The target was the gamma subunit of sarcosine oxidase from Alphaproteobacteria. Its binding site lay across several strands and their neighbouring loops, and the binder was a helical miniprotein of 72 residues.

Target sequence: MLLANHPLLGKIIPGDTASRLSIRAAEDTARFSLRIAPAAVEAAGAAFGSPLPTRIGGLVESGGRAALQLGPDEWMLTAPVAESDGIAESFAALQEPHSLVDTGHREVAILVEGEAAALALRSAIAFDIEAMAVGSGCRTLFDKAQIVLVREDKNRFRIEVWRSFADHVWGLLHAVSREIALGI

Starting binder: GNEELLDFASNQAFAYRYNQAPYKPDFEDEDDFVDFFSEKLKENVKDLGYDEEDFEEALKKIYKKYKDYFIK

Backbone model:
């Protein structure tokens, strides 16, 4: 049995005054894709141990667990890695029809921070990043890779991306950070 | 395939509807919805190698399934 390697493990583009931007691979987390009827959202929150948002694009964080609503019946759930089995067991006991898929081994996260964070993301993401609400997220394209983008704070974004696209997304971010640092 | 195109159309429609404050498009009917996203995403569809008519068909399916999320 082979363990998947984290493609971005330890990679950092540290912030500096010229770029006003820092980019790093986030710590690993447990990740799930949940599909459940909107009417059952309260029961899903009880199973997850933290409330789920009821507005598409909404993010709720509590006790190290987070839930983002991506569509009418879809949420992305994250939690500390150690809590993964317990969450899976709670959903296995949930009577309401649902689908819970463990996606933690398939995805990695990149943190993009700094005054130039929105500028860097605008180079590859089609919609108006600067108008994106703080505390919201969506599934969109970064160049040609599908990602989940979360605006955690005015100058801090999180990108969730499949491992197969992680090097592509990282490479584009690295190139943009160098362009910003050089003023080109 | 068709499932990937439907997912793309759905994801983009919901991202624009719910994540771009203060922008919140209201659509009068299916044609309005399809025309808006066809034009908005024209280059993305081309870059991804999808047929423009297939994308419009996907948007019609998304509108019919989820129209309560896009009107008002």
């Amino acid at each position: 049995m082979l363990l998947a390697n984290h493609p971005l493990l330890g990679k950092i583009i540290p912030g500096d005054t010229a770029s006003r931007l820092s980019i790093r691979a986030a710590e690993d987390t447990a990740r799930f894709s949940l599909r459940i009827a909107p009417a059952a959202v309260e029961a899903a929150g009880a199973a997850f141990g933290s409330p789920l948002p009821t507005r598409i694009g909404g993010l709720v964080e509590s006790g190290g667990r987070a839930a983002l609503q991506l569509g009418p019946d879809e949420w992305m759930l994250t939690a500390p890695v150690a809590e993964s089995d317990g969450i899976a067991e709670s959903f296995a006991a949930l009577q309401e029809p649902h689908s819970l898929v463990d996606t933690g081994h398939r995805e990695v996260a990149i943190l993009v921070e700094g005054e130039a964070a929105a500028l860097a993301l605008r180079s590859a993401i089609a919609f108006d990043i600067e108008a994106m609400a703080v505390g919201s997220g969506c599934r969109t394209l970064f160049d040609k890779a599908q990602i989940v983008l979360v605006r955690e704070d005015k100058n801090r974004f999180r990108i969730e991306v499949w491992r197969s696209f992680a090097d592509h997304v990282w490479g584009l971010l690295h190139a943009v950070s160098r362009e910003i640092a050089l003023g080109i | 395939g068709n499932e990937e195109l439907l997912d793309f159309a759905s994801n983009q429609a919901f991202a624009y509807r719910y994540n771009q404050a203060p922008y919140k498009p209201d659509f009068e009917d299916e044609d309005d919805f399809v025309d808006f996203f066809s034009e908005k995403l024209k280059e993305n569809v081309k870059d991804l190698g999808y047929d423009e008519e297939d994308f419009e068909e996907a948007l019609k399916k998304i509108y019919k399934k989820y129209k309560d999320y896009f009107i008002k």

All structures and binding outcomes described here were computed, and none was measured.

Helix 1 of the starting binder supplied most of the interface. Its Phe8 rested on target Leu141, Phe14 on Ile56 and Pro72, Ala15 on Cys138, Tyr16 on Phe127, and Tyr18 on Ile56. Binder Asn11, Gln12, Asn19 and the loop residue Gln20 formed hydrogen bonds, while Leu48 in helix 2 and Tyr66 and Tyr69 in helix 3 added packing. Each variant was built from and compared with the reference, meaning the best design up to that point.

The Phe14Val/Tyr16Val variant was predicted to lose much of its affinity. Both changes replaced an aromatic ring in helix 1 with a short, branched side chain, and no reliable bound arrangement emerged. Valine may have been too small to cover the nonpolar target surface, and it also favours helices less, but the two changes could not be judged separately.

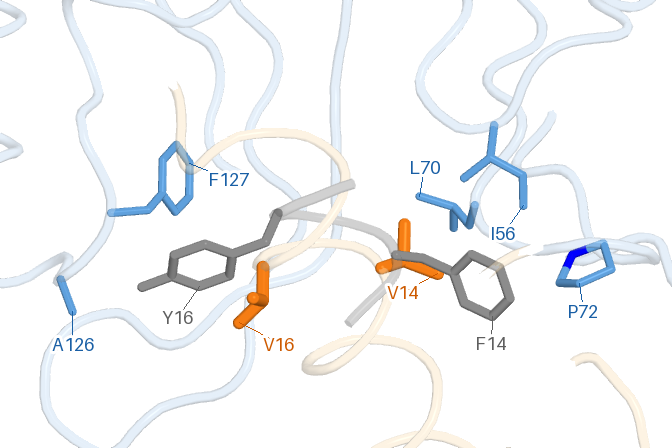
Phe14Val/Tyr16Val near target Ile56, Pro72 and Phe127, with old side chains in gray, new ones in orange and target residues in blue. Only one of the repeated predictions is pictured each time, with dashes for its possible hydrogen bonds; the discussion ignores those that don't recur across predictions.

When the binder took on Asn11Leu/Tyr18His/Tyr69Trp, its modelled engagement was severely impaired. Binder Asn11 had lain against target Arg139 and hydrogen-bonded to Gln146, a bond that a leucine side chain cannot make, and both tyrosines had touched target Ile56. The variant could not be placed with confidence, leaving the responsible change unknown.

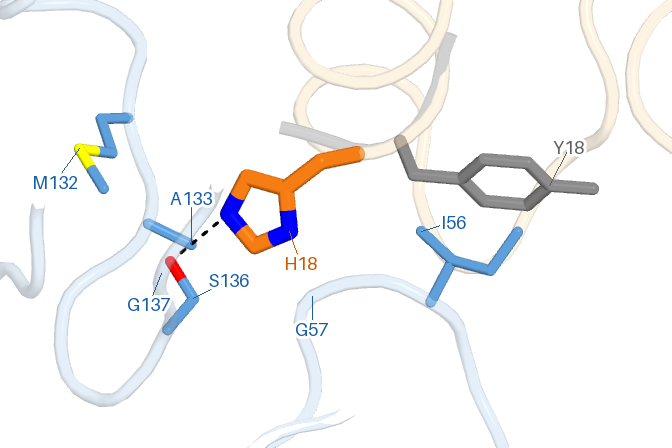
Tyr18His beside target Ile56, Gly57 and Ser136.

Once Ala21Glu was in the sequence, predicted affinity was higher. In the loop after helix 1, alanine had only grazed target Ala131. Glutamate formed a backbone-to-backbone hydrogen bond with that residue and packed against target Ala133. No salt bridge appeared, so the benefit probably came from a better-seated loop. This variant became the reference.

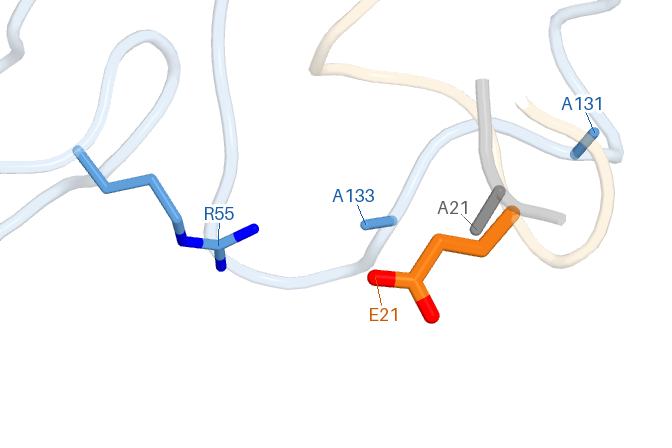
Ala21Glu with target Arg55, Ala131 and Ala133.

With Phe8Tyr/Leu48Lys introduced, computed binding weakened sharply, and the complex had no well-defined geometry. Both original residues had contacted target Leu141, and binder Leu48 also met target Lys144. A hydroxyl and a positive charge plausibly suited this nonpolar patch poorly, especially with a target lysine alongside.

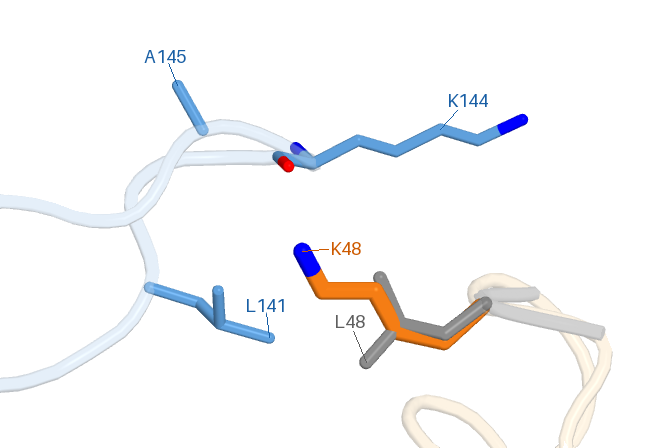
Leu48Lys laid onto the reference pose, near target Leu141 and Lys144.

The Asn11His/Tyr16Val variant was expected to keep about the same affinity. Histidine retained the packing against target Arg139 and added a hydrogen bond to Glu74. Valine, however, scarcely reached target Phe127, and binder Asn19 lost contact with target Cys138. The tolerance of valine here suggested that Phe14Val had been the more damaging change in the first variant, although histidine might have masked a cost. The reference was retained.

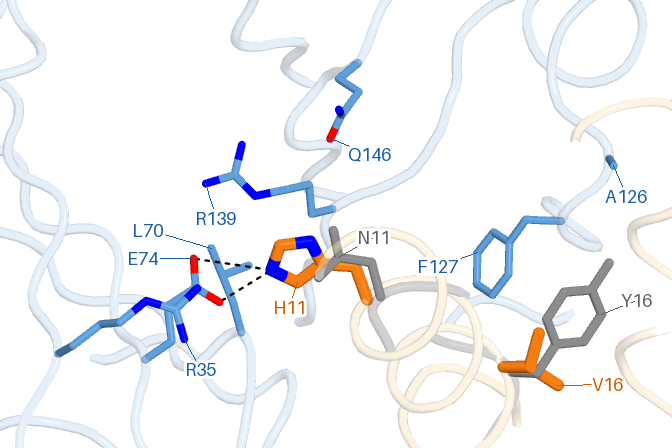
Asn11His/Tyr16Val among target Glu74, Phe127 and Arg139.

On acquiring Phe8Leu/Leu48Phe/Tyr69Met, the binder was predicted to engage far less well. The changes exchanged ring and aliphatic side chains around target Leu141 and removed a ring from target Ile56 and Pro72. No dependable pose resulted, which suggested that hydrophobic character alone was insufficient at one or more of these positions.

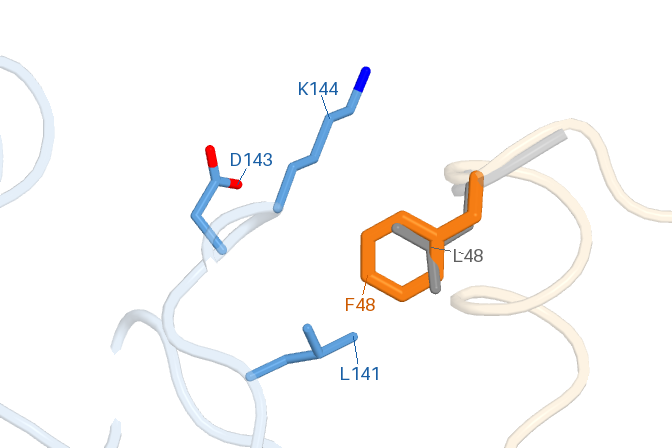
Leu48Phe superimposed on the reference pose beside target Leu141, Asp143 and Lys144.

With Tyr69Phe in place, computed affinity was far lower. The helix 3 tyrosine had rested on target Ile56 and Pro72, and removing only its hydroxyl left the binder's position uncertain. That group had shown no hydrogen bond to the target, so the contacts did not explain the loss.

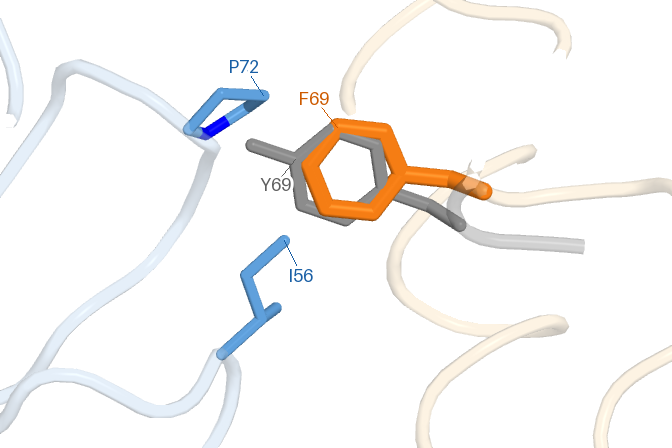
Tyr69Phe next to target Ile56 and Pro72.

Introducing Phe14Ile/Asn19Ala greatly weakened predicted binding and gave no convincing complex. Isoleucine removed the ring that had covered target Ile56 and Pro72. At the end of helix 1, Asn19 had hydrogen-bonded to target Ser136 and the backbone of Gly137, touched Cys138, and made a main-chain bond with Ala133. Alanine offered no polar side chain in its place, so either change could have contributed.

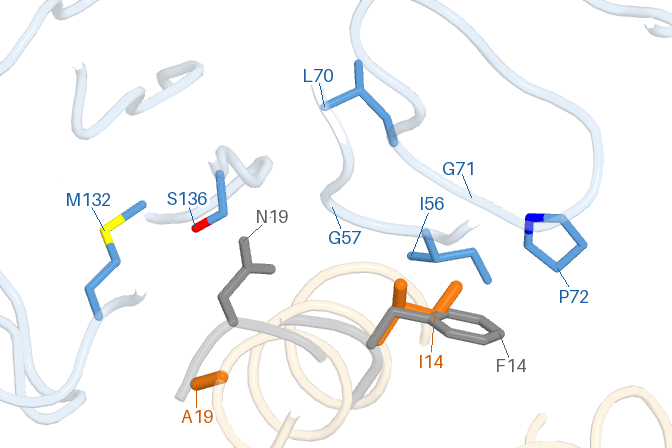
Phe14Ile/Asn19Ala laid onto the reference pose, with target Ile56, Pro72, Met132 and Ser136.

The Tyr69Trp variant lost affinity in the prediction. Tryptophan still lay against target Ile56 and Pro72, and the penalty was smaller than with phenylalanine. Both a larger and a smaller aromatic residue thus fell short, implying a preference for tyrosine that the contacts did not account for.

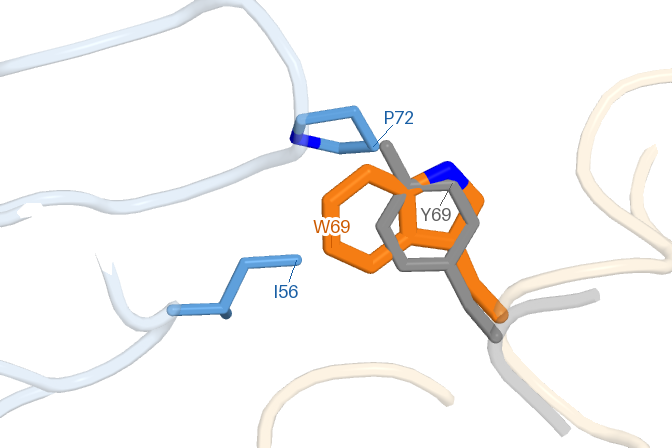
Tyr69Trp alongside target Ile56 and Pro72.

When the binder took on Gln12Glu/Asn19Val, its modelled engagement was greatly enhanced. Glutamate preserved the hydrogen bond from helix 1 to target Thr140. Valine gave up the bonds to target Ser136 and Gly137 and the contact with Cys138, but kept the main-chain bond to Ala133 and settled against Met132. Nonpolar packing may have suited this spot better than polar bonds that must compete with water, although neither change was tested alone. Both were carried forward in the new reference.

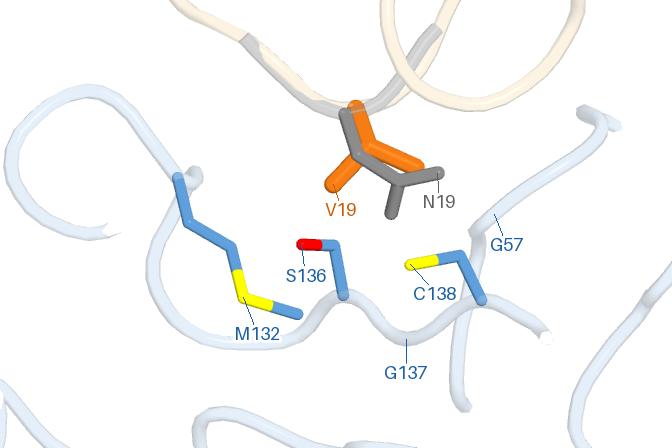
Asn19Val near target Met132, Ser136, Gly137 and Cys138.

Once Phe14Tyr/Asp47Glu was present, expected affinity was lower. Tyrosine met target Ile56 and Pro72 as phenylalanine had, and the acidic residue in helix 2 remained at the fringe of target Lys144. Partial burial of the new hydroxyl was a possible cost, but the unchanged contacts offered no clear explanation.

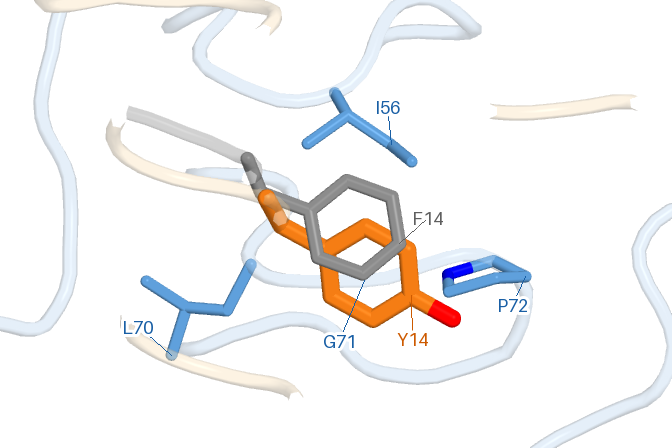
Phe14Tyr with target Ile56, Leu70, Gly71 and Pro72.

With Ala15Ile/Asn44Gln/Asp68Glu introduced, predicted binding improved. Isoleucine in helix 1 contacted target Phe127 and Cys138, as alanine had in the reference, but offered more nonpolar surface. Gln44 in helix 2 only brushed target Ala126 and Leu141, and position 68 in helix 3 still had no persistent partner. Elsewhere, binder Tyr18 gained packing and a backbone hydrogen bond with target Arg55, binder Gln20 bonded to the backbone of target Asp128, and binder Lys24 no longer sat close to the like charge of Arg55. Better filling by isoleucine was a reasonable but unisolated cause. All three changes entered the reference.

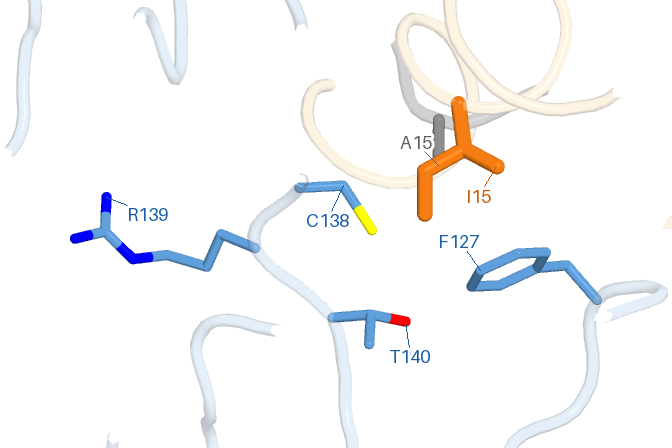
Ala15Ile beside target Phe127, Cys138 and Thr140.

The Glu12Gln/Tyr16Arg/Glu21Trp variant was computed to lose affinity. Glutamine kept the bond to target Thr140, and arginine traded a marginal contact with Phe127 for a hydrogen bond to the backbone of Ala126. Tryptophan retained the loop's main-chain bond to target Ala131 but lost the packing against Ala133. That loss, or the shift toward positive charge, may have outweighed the added bond.

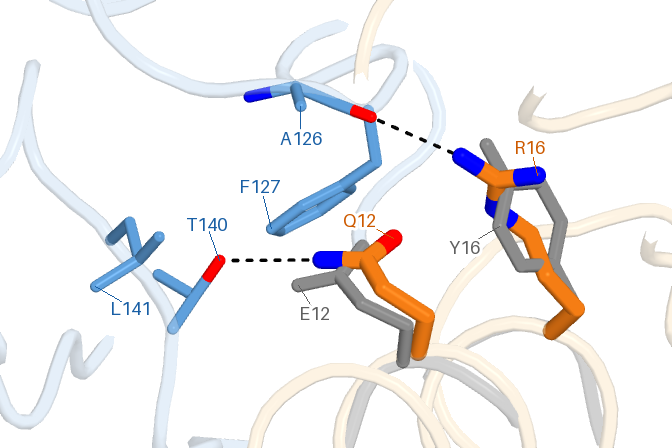
Glu12Gln and Tyr16Arg near target Ala126, Phe127 and Thr140.

After the binder acquired Asn11Asp/Glu12Ile/Glu21Pro, its predicted engagement was strongly impaired, and it adopted a different pose. Aspartate formed a salt bridge with target Arg139 but also approached the negatively charged Glu74. Isoleucine lost the bond to target Thr140 and hardly reached Leu141. Proline, which lacks a backbone amide hydrogen, lay against target Phe127 instead of Ala131 and Ala133. The salt bridge apparently could not compensate for these disruptions.

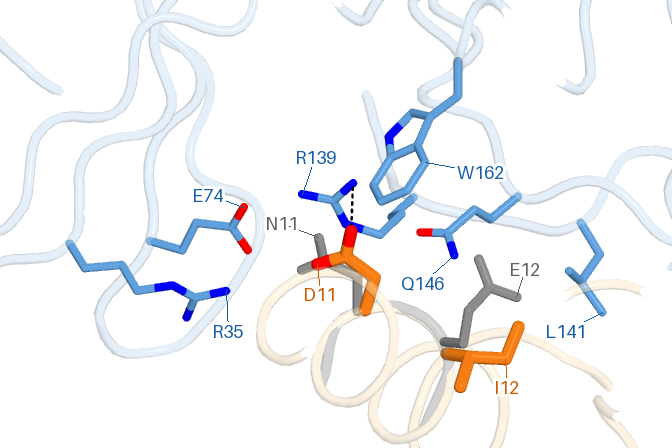
Asn11Asp and Glu12Ile near target Glu74, Arg139 and Leu141, with the old binder laid onto the new pose.

With Phe8Gln/Tyr18Ser in the sequence, modelled affinity was much lower, and no trustworthy placement was found. Binder Phe8 had covered target Leu141, while Tyr18 had lain along target Arg55 and Ile56. Smaller polar residues probably deprived helix 1 of support at two widely separated points.

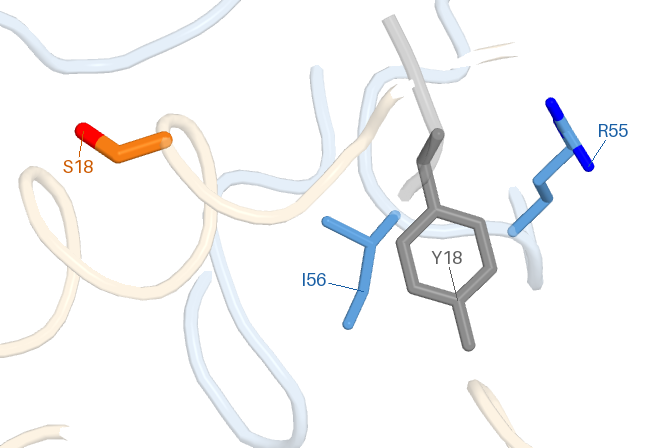
Tyr18Ser overlaid on the reference pose beside target Arg55 and Ile56.

Introducing Phe14Ile/Gln20Asp/Gln44Val weakened computed binding drastically and left the binding mode unresolved. The ring against target Ile56 and Pro72 was again removed. Binder Gln20 had touched target Asp128 and Ala131 and bonded to the Asp128 backbone, whereas aspartate is shorter, lacks a side-chain donor and could be repelled there. Position 44 had made only glancing contacts, making the other two changes the likelier causes.

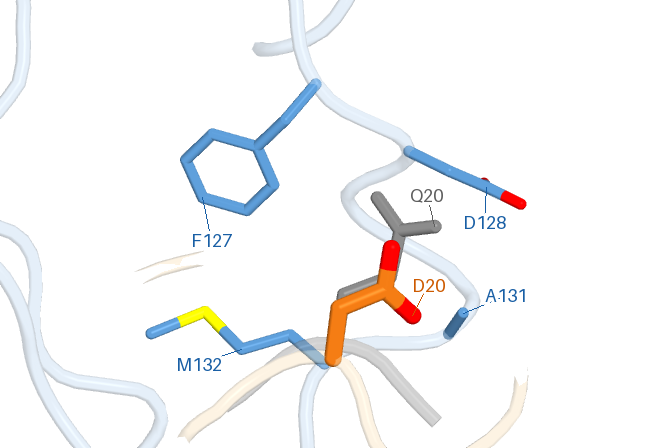
Gln20Asp among target Phe127, Asp128 and Ala131.

The best design overall was therefore Gln12Glu/Ala15Ile/Asn19Val/Ala21Glu/Asn44Gln/Asp68Glu, which had a confidently modelled interface and was predicted to bind far better than the starting binder.

Final sequence: GNEELLDFASNEAFIYRYVQEPYKPDFEDEDDFVDFFSEKLKEQVKDLGYDEEDFEEALKKIYKKYKEYFIK

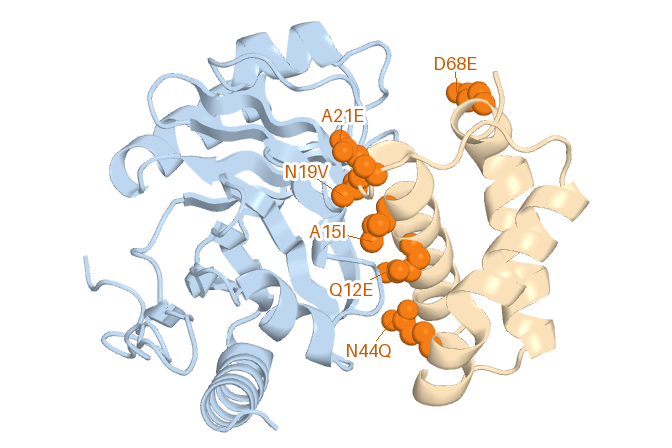
The whole final complex, with the target in pale blue, the binder in pale orange and side chains that differ from the start as orange spheres.

Taken together, the predictions favoured a binder that covered the target's nonpolar patches with well-matched side chains. Binder Phe14, Tyr18, Tyr66 and Tyr69 formed an aromatic group around target Ile56 and Pro72, with the most direct evidence for tyrosine at position 69. Binder Phe8 and Leu48 covered target Leu141, and the branched aliphatic Ile15 and Val19, each introduced alongside other changes, occupied the surface formed by target Phe127, Met132 and Cys138.

Around this packing, the predictions favoured a hydrogen-bonding residue at binder position 12 for target Thr140, glutamine at 20 for the Asp128 backbone, and glutamate at 21 against Ala131 and Ala133. Binder positions 11 and 16 tolerated histidine and valine together. The changes to avoid, mostly judged in combination, were replacing Phe14 or Tyr69, placing polar groups against target Leu141, shrinking Tyr18, putting proline or tryptophan at position 21, and bringing acidic side chains close to target Glu74 or Asp128.